The starting design was a 118-residue nanobody directed at a Ner winged helix-turn-helix DNA-binding domain-containing protein.

Target sequence: MSEQDQDWSPSRVVGEIKIRGGNLRALSRSSGLQADTLRNALYRHCPKYERIIAEYLQVSVETIWPSRYSIQAK

Starting nanobody: EVQLVESGGGLVQAGGSLRLSCAASGFTIIYFRIGWYRQAPGKQRVVVASIGGGGIIDYPDSVKGRFTISRDNAKNTVYLQMNSLKPEDTAVYYCAKINPLDREVDHWGQGTQVTVSS

Backbone model:
């Protein structure tokens, strides 16, 4: 019933990256992307970029963005 | 320049243990998946452990409970603790940098020989 609003906010994603010692721009560059490219995944569905962020965070993409990946009975 | 330098291989009796090290330079390991692979004579290179940027660890069934991957982020180094070694673990062991975008290995270390005698 209330699962639609459990996507992590952009600020939570950024904060979780920093807790693990990195930052989003450095993660983007380390992945061979321009520094601001991974940021797009915070605001829209970008499966490749979402996997990079999820791999870094040790959290599944379905946990970070349940609305983008969840199978819902509607 | 990206470099991965493995060390710690050698000859060990069955049931014994070894600890391998992979010192990385030219990149920061926390942003990549780092894997240990092995290649026995006449066989293809296969993964035996990997650790993701955030620390998610994966092992195939053949080594679960015997091998442990870990890392020291301050030293930019990844380790493989191998316990209860068997002769079938005999192989060259490689450290690999895995690109998270395409999940392919983009750099290999030179490898370190592990030989397990019966």
């Amino acid at each position: 019933m209330s699962e639609q609003d459990q996507d992590w906010s952009p600020s939570r994603v950024v904060g979780e990256i920093k807790i693990r010692g990195g930052n989003l721009r450095a993660l983007s560059r380390s992945s061979g992307l321009q520094a601001d490219t991974l940021r797009n995944a915070l605001y829209r569905h970008c499966p490749k970029y979402e996997r990079i962020i999820a791999e870094y965070l040790q959290v599944s993409v379905e946990t970070i963005w349940p609305s983008r990946y969840s199978i819902q009975a509607k | 320049e990206v470099q991965l330098v493995e060390s710690g291989g050698g000859l060990v009796q069955a049931g014994g243990s070894l600890r391998l090290s992979c010192a990385a330079s030219g990149f920061t390991i926390i942003y990549f998946r780092i894997g240990w692979y092995r290649q026995a004579p006449g066989k293809q290179r296969v993964v035996v452990a990997s650790i993701g940027g955030g620390g998610i660890i994966d092992y195939p069934d053949s080594v679960k409970g015997r091998f442990t991957i870990s890392r020291d982020n301050a030293k930019n180094t990844v380790y493989l603790q191998m316990n209860s070694l068997k002769p079938e673990d005999t192989a060259v062991y490689y450290c690999a940098k895995i690109n998270p975008l395409d999940r392919e290995v983009d750099h290999w270390g030179q490898g370190t020989q592990v030989t397990v005698s019966s």

All structures and binding effects here were computed, so experiments might show something different. Numbering runs sequentially along each chain rather than by an antibody scheme, and residues belong to the binder unless marked as the target's.

The nanobody sat against target helices and their adjoining loops. In CDR1, Y31 lay against target G22, A26, L27, S30 and Y56 and hydrogen-bonded to the backbone of target N23. F32 touched target S30, and R33 formed a salt bridge with target E55. In CDR2, the G54 backbone hydrogen-bonded to the backbone of target Y56 and to target Q58, on which I56 also rested. In CDR3, L101 packed against target K48 and I52.

Each variant was compared with the reference, meaning the best design up to that point.

## Variant 1: Y31→F, I56→T, I57→K, D102→G

With Y31→F, I56→T, I57→K and D102→G, the binder was predicted to underperform the starting design. The swaps removed the Y31 hydroxyl and shortened the side chain resting on target Q58, while I57 and D102 had made no lasting contact. The variant could not be placed reliably on the target, and this comparison singled out no one swap. None was kept.

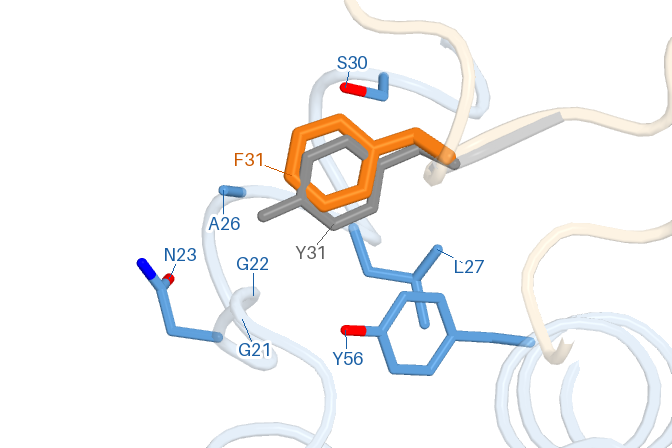
Y31→F overlaid on the earlier pose near target N23, A26, L27, S30 and Y56, with the old side chain gray, the new one orange and target residues blue. In every panel, a dashed line is a polar contact in that particular model; the text counts only contacts that most of the models share.

## Variant 2: Y31→F

The predicted effect of Y31→F alone on affinity was detrimental. Phenylalanine kept the aromatic ring but lacked the hydroxyl needed to hydrogen-bond to the backbone of target N23, and no dependable pose emerged. That bond probably helped hold the ring in its packing site. Y31 stayed.

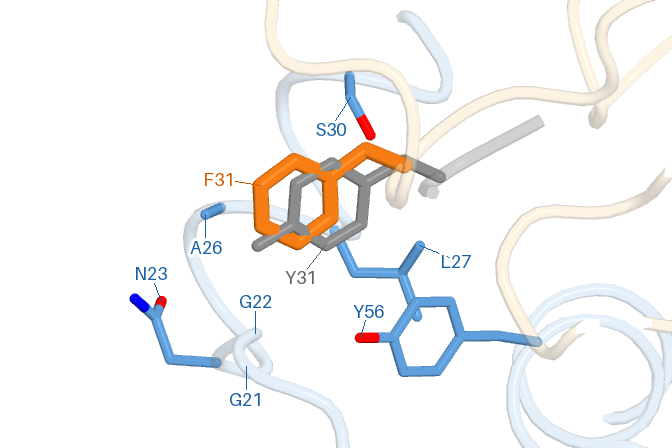
Y31→F among target G21, G22, N23, A26, L27, S30 and Y56.

## Variant 3: G55→Y

Versus the reference, G55→Y was predicted to bind about equally well. G55 had only grazed target Q58, and the much larger tyrosine found no consistent partner. Extra bulk near the interface apparently offered nothing without a surface to lie on, and the swap was dropped.

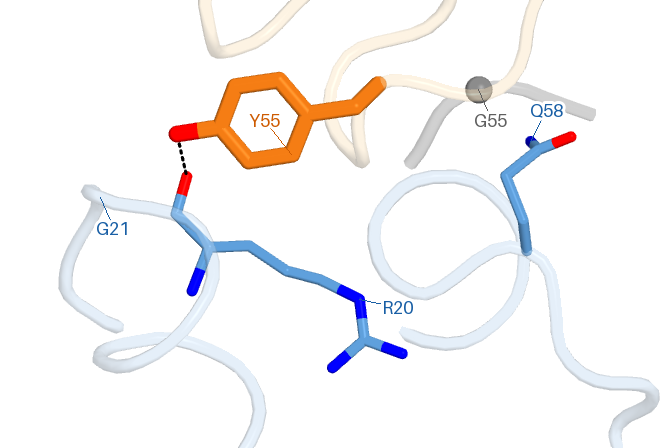
G55→Y near target R20, G21 and Q58.

## Variant 4: R103→L

Between R103→L and the reference, the predicted binding advantage went to the variant. Arginine had only brushed target E55, forming no salt bridge despite their opposite charges, and leucine touched it just as lightly. The contacts thus did not explain the gain, though leucine may have been easier to shield from water at the interface edge. This variant became the reference.

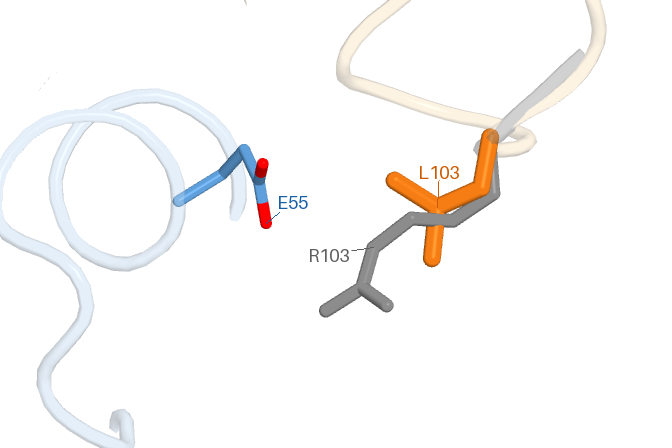
R103→L beside target E55, with the old binder overlaid on the new pose.

## Variant 5: I56→T

With I56→T, the binder was expected to underperform the reference. I56 had packed against target Q58 and hydrogen-bonded to it through its backbone, whereas the variant had no reliable placement. Threonine is branched like isoleucine but smaller and more polar, and may have supported that packing less well in this background. The swap was not kept.

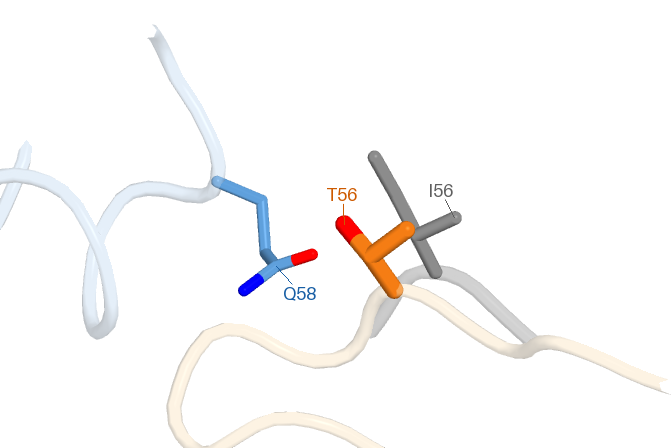
I56→T beside target Q58.

## Variant 6: N99→D

The computed effect of N99→D on affinity was strongly detrimental. N99, in CDR3, had no stable contact with the target, and the variant's pose was uncertain, so contacts offered no explanation. The new negative charge may have disturbed the loop in this particular sequence. The reference was unchanged.

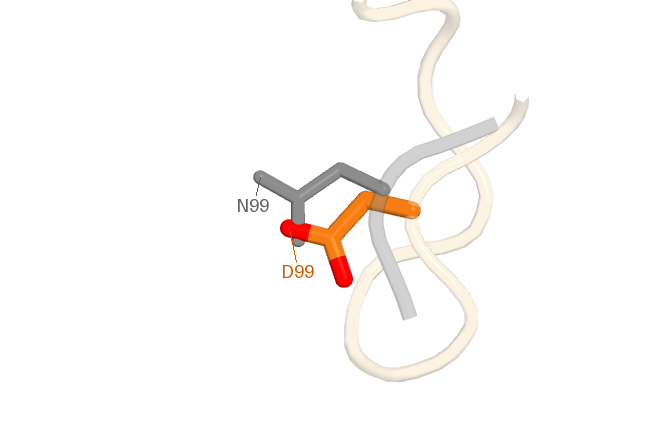
N99→D overlaid on the earlier pose, with no target residue close enough to draw.

## Variant 7: F32→W, G54→A, I56→M, L101→I

Versus the reference, the variant with F32→W, G54→A, I56→M and L101→I was predicted to bind far worse. Each swap looked chemically mild, but together they reshaped residues in all three loops, facing target S30, Y56, Q58, K48 and I52. No convincing pose remained, the loss could not be assigned to one swap, and all were discarded.

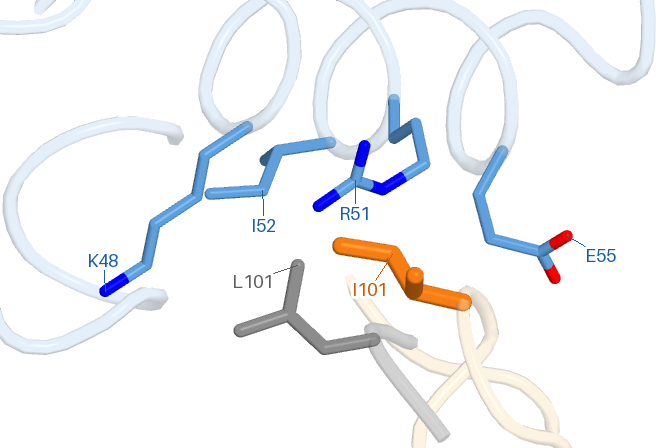
L101→I overlaid on the earlier pose near target K48, R51, I52 and E55.

## Variant 8: G52→A

Comparing G52→A with the reference gave the variant the advantage in modelled binding. Glycine had scarcely reached target Q58, whereas the alanine methyl packed against it, and R33 gained a hydrogen bond to the same glutamine. These gains apparently outweighed the loss of the G54 and G55 backbone bonds to target Q58 and of I30 packing against target G21. The new reference carried A52 and L103.

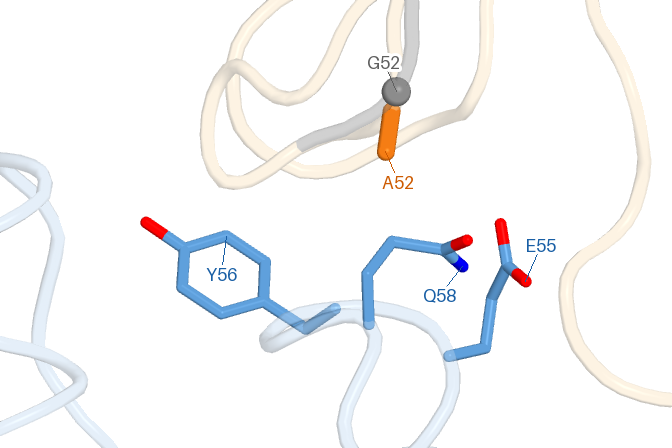
G52→A near target E55, Y56 and Q58.

## Variant 9: Y31→K, R33→N, I56→P, L103→Y

With Y31→K, R33→N, I56→P and L103→Y, the binder was predicted to fall far short of the reference. It lost the Y31 ring and the arginine that had bonded to target E55 and Q58. Proline constrained the backbone beside target Q58, and tyrosine replaced a leucine that by then rested on target E55. Any of these could have contributed. The variant had no trustworthy pose and was set aside.

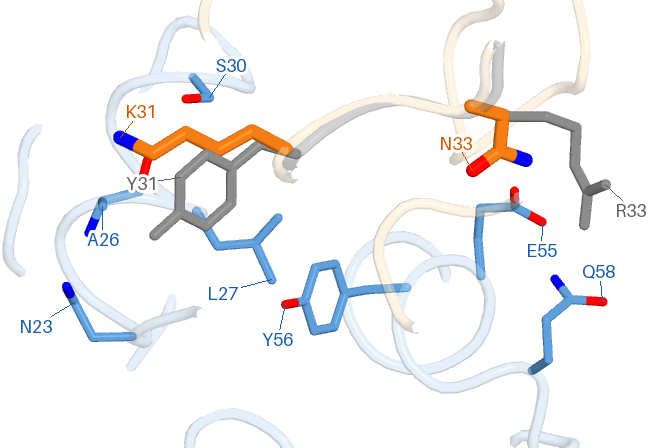
Y31→K and R33→N overlaid on the earlier pose near target N23, S30, E55, Y56 and Q58.

## Variant 10: F32→L

Essentially no effect on affinity was expected from F32→L. Leucine lay against target S30 as phenylalanine had, and P100 gained packing with target I52. Position 32 therefore seemed not to need an aromatic ring. With no clear gain, the reference kept F32.

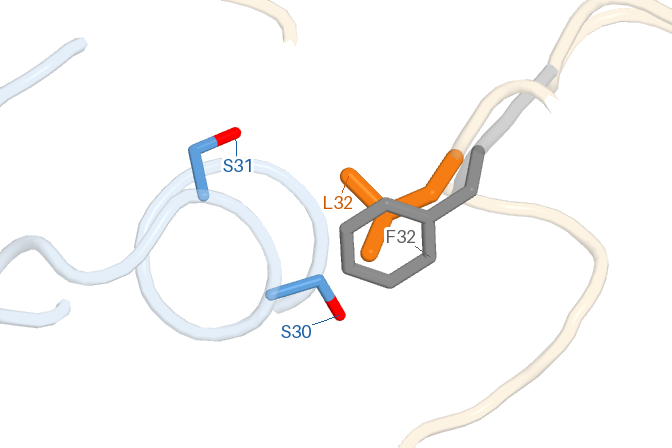
F32→L beside target S30 and S31.

## Variant 11: L103→S

Versus the reference, L103→S was predicted to bind worse. Leucine had packed against target E55, and the short, polar serine lost that contact. Since leucine had also beaten arginine, the position seemed to suit a medium-sized nonpolar side chain, perhaps one able to lie along the glutamate's methylene groups. L103 stayed.

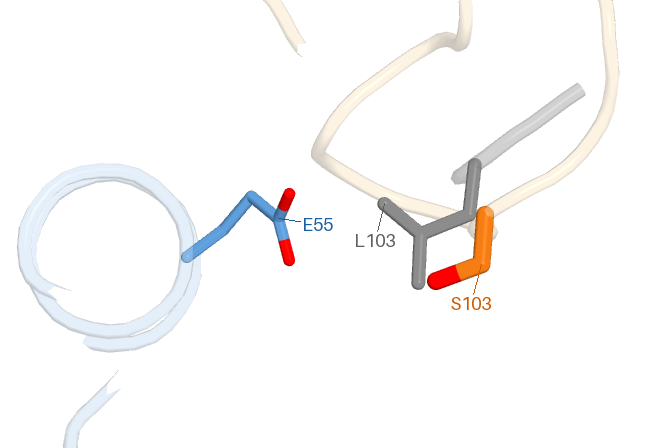
L103→S beside target E55.

## Variant 12: G54→I

Between G54→I and the reference, the predicted advantage lay heavily with the reference. G54 had formed a backbone-to-backbone hydrogen bond with target Y56, and the variant could not be positioned with confidence. A branched side chain probably obstructed that close approach or strained a loop shape suited to glycine. G54 was retained.

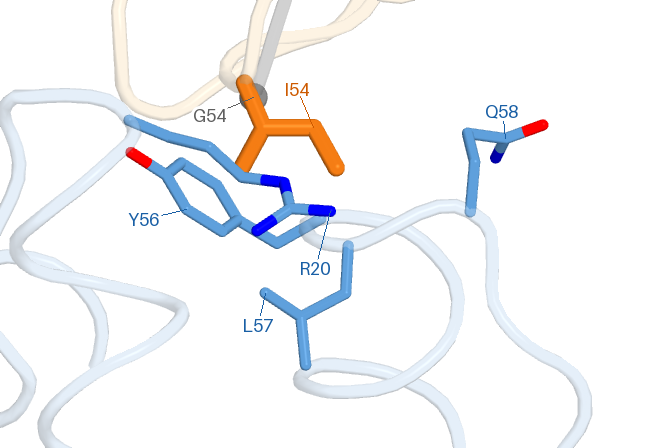
G54→I overlaid on the earlier pose near target R20, Y56, L57 and Q58.

## Variant 13: T28→E, I29→V, I34→T, D58→N

With T28→E, I29→V, I34→T and D58→N, the binder was computed to underperform the reference. None of the original residues had held a steady contact. Afterwards E28 grazed target S30, N58 grazed target Q58, and P100 packed against target E55, while V29 and T34 still had no regular partner. These contacts did not explain the decline, and the set was dropped.

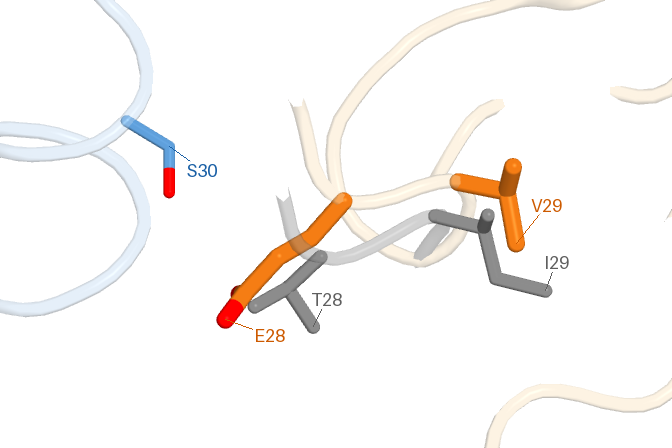
T28→E and I29→V near target S30.

## Variant 14: I30→R, F32→R, A52→G, G54→A

The joint effect of I30→R, F32→R, A52→G and G54→A on predicted affinity was strongly detrimental. Two positive charges replaced nonpolar CDR1 residues, one lightly touching target G21, G22 and Y56 and the other resting on target S30. CDR2 lost the methyl that met target Q58 and gained one where it approached target Y56. No reliable pose emerged, the possible causes could not be separated, and the reference stood.

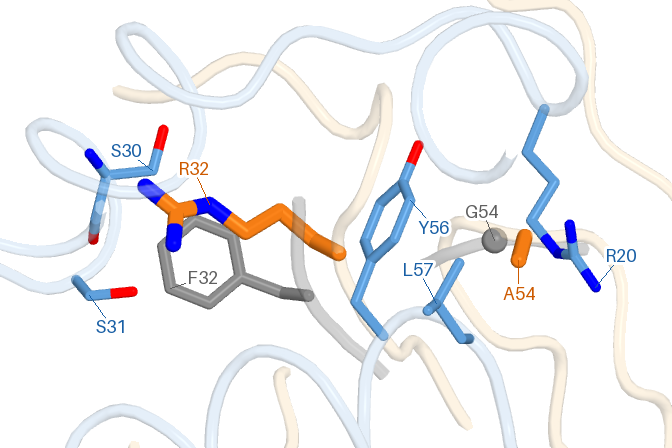
G54→A and F32→R overlaid on the earlier pose near target R20, S30, S31, Y56 and L57.

## Variant 15: F32→L, I34→T, I56→T, N99→D

Versus the reference, the variant with F32→L, I34→T, I56→T and N99→D was predicted to bind far better. The contacts did not show why: L32 touched target S30 more lightly than F32 had, T56 packed against target Q58 as I56 had, and positions 34 and 99 still made no lasting contact. All four swaps entered the new reference.

Singly, F32→L had been about neutral, while I56→T had been unfavorable and N99→D strongly so, both before A52 was present. I34→T had appeared only in a losing group. The effects thus seemed to depend on the surrounding sequence, perhaps through loop shape, and no single swap could take the credit.

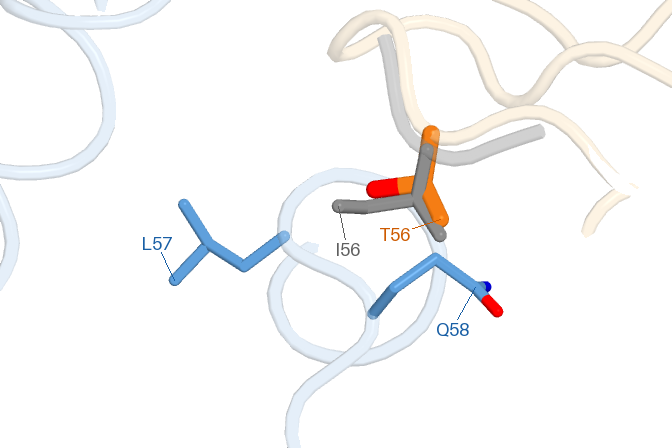
I56→T beside target L57 and Q58.

## Variant 16: D58→K

In predicted binding, D58→K against the reference was roughly a tie. Aspartate had made no persistent contact, and lysine only brushed target Q58. Tolerance of a full charge reversal suggested that this position lay outside the working interface. D58 stayed.

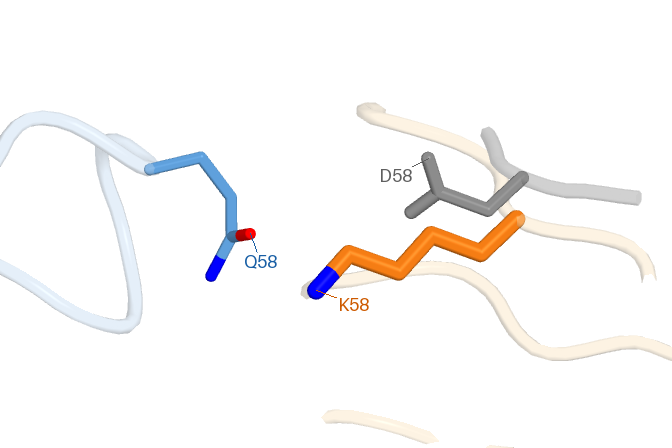
D58→K near target Q58.

## Variant 17: G54→S

With G54→S, the binder was predicted to underperform the reference by a wide margin. Serine still hydrogen-bonded to the backbone of target Y56 and packed against target R20 and Y56, while P100 gained contact with target E55. The added contacts did not account for the loss. As with isoleucine, the likely inference was that this position needed glycine's small size or backbone freedom. The swap was rejected.

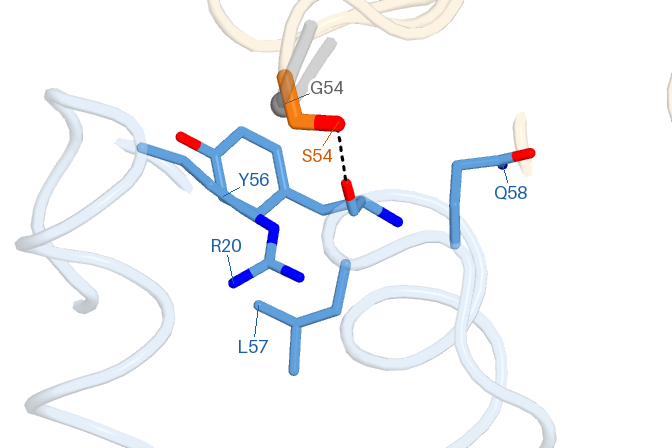
G54→S near target R20, Y56, L57 and Q58.

## The resulting design and the target's preferences

The best design was variant 15, predicted to bind far better than the start and modelled with a confident interface. It carried F32→L, I34→T, G52→A, I56→T, N99→D and R103→L.

Final nanobody: EVQLVESGGGLVQAGGSLRLSCAASGFTIIYLRTGWYRQAPGKQRVVVASIAGGGTIDYPDSVKGRFTISRDNAKNTVYLQMNSLKPEDTAVYYCAKIDPLDLEVDHWGQGTQVTVSS

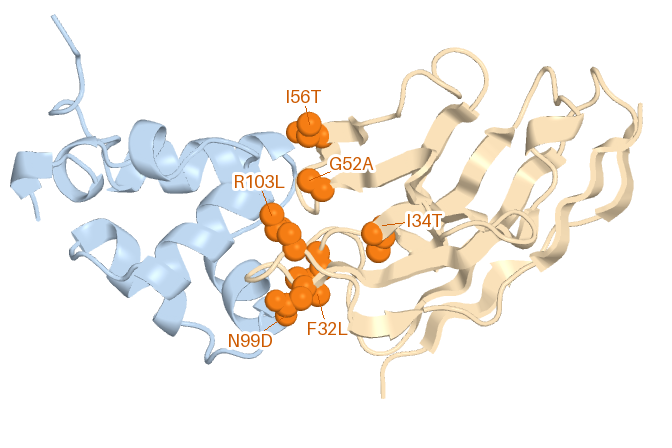
The whole final complex, with the target pale blue, the binder pale orange and side chains that differ from the start as orange spheres.

The predictions favored tyrosine at binder position 31, with its ring against target G22, A26, L27 and S30 and its hydroxyl available to the backbone of target N23. They favored glycine at 54, bonded to the backbone of target Y56, a small alanine at 52 against target Q58, and nonpolar leucine at 103 against target E55. Positively charged R33, bonded to target E55 and Q58, and nonpolar L101, against target K48 and I52, also carried the modelled interface, although neither was swapped alone.

Position 56 packed against target Q58 as either isoleucine or threonine, but T56 and D99 were favored only together with L32 and T34 in a binder carrying A52. Leucine at 32, tyrosine at 55 and lysine at 58 each made little difference alone. The predictions argued against removing the Y31 hydroxyl, placing serine or arginine at 103 and, most strongly, giving position 54 a side chain, even one that added contacts.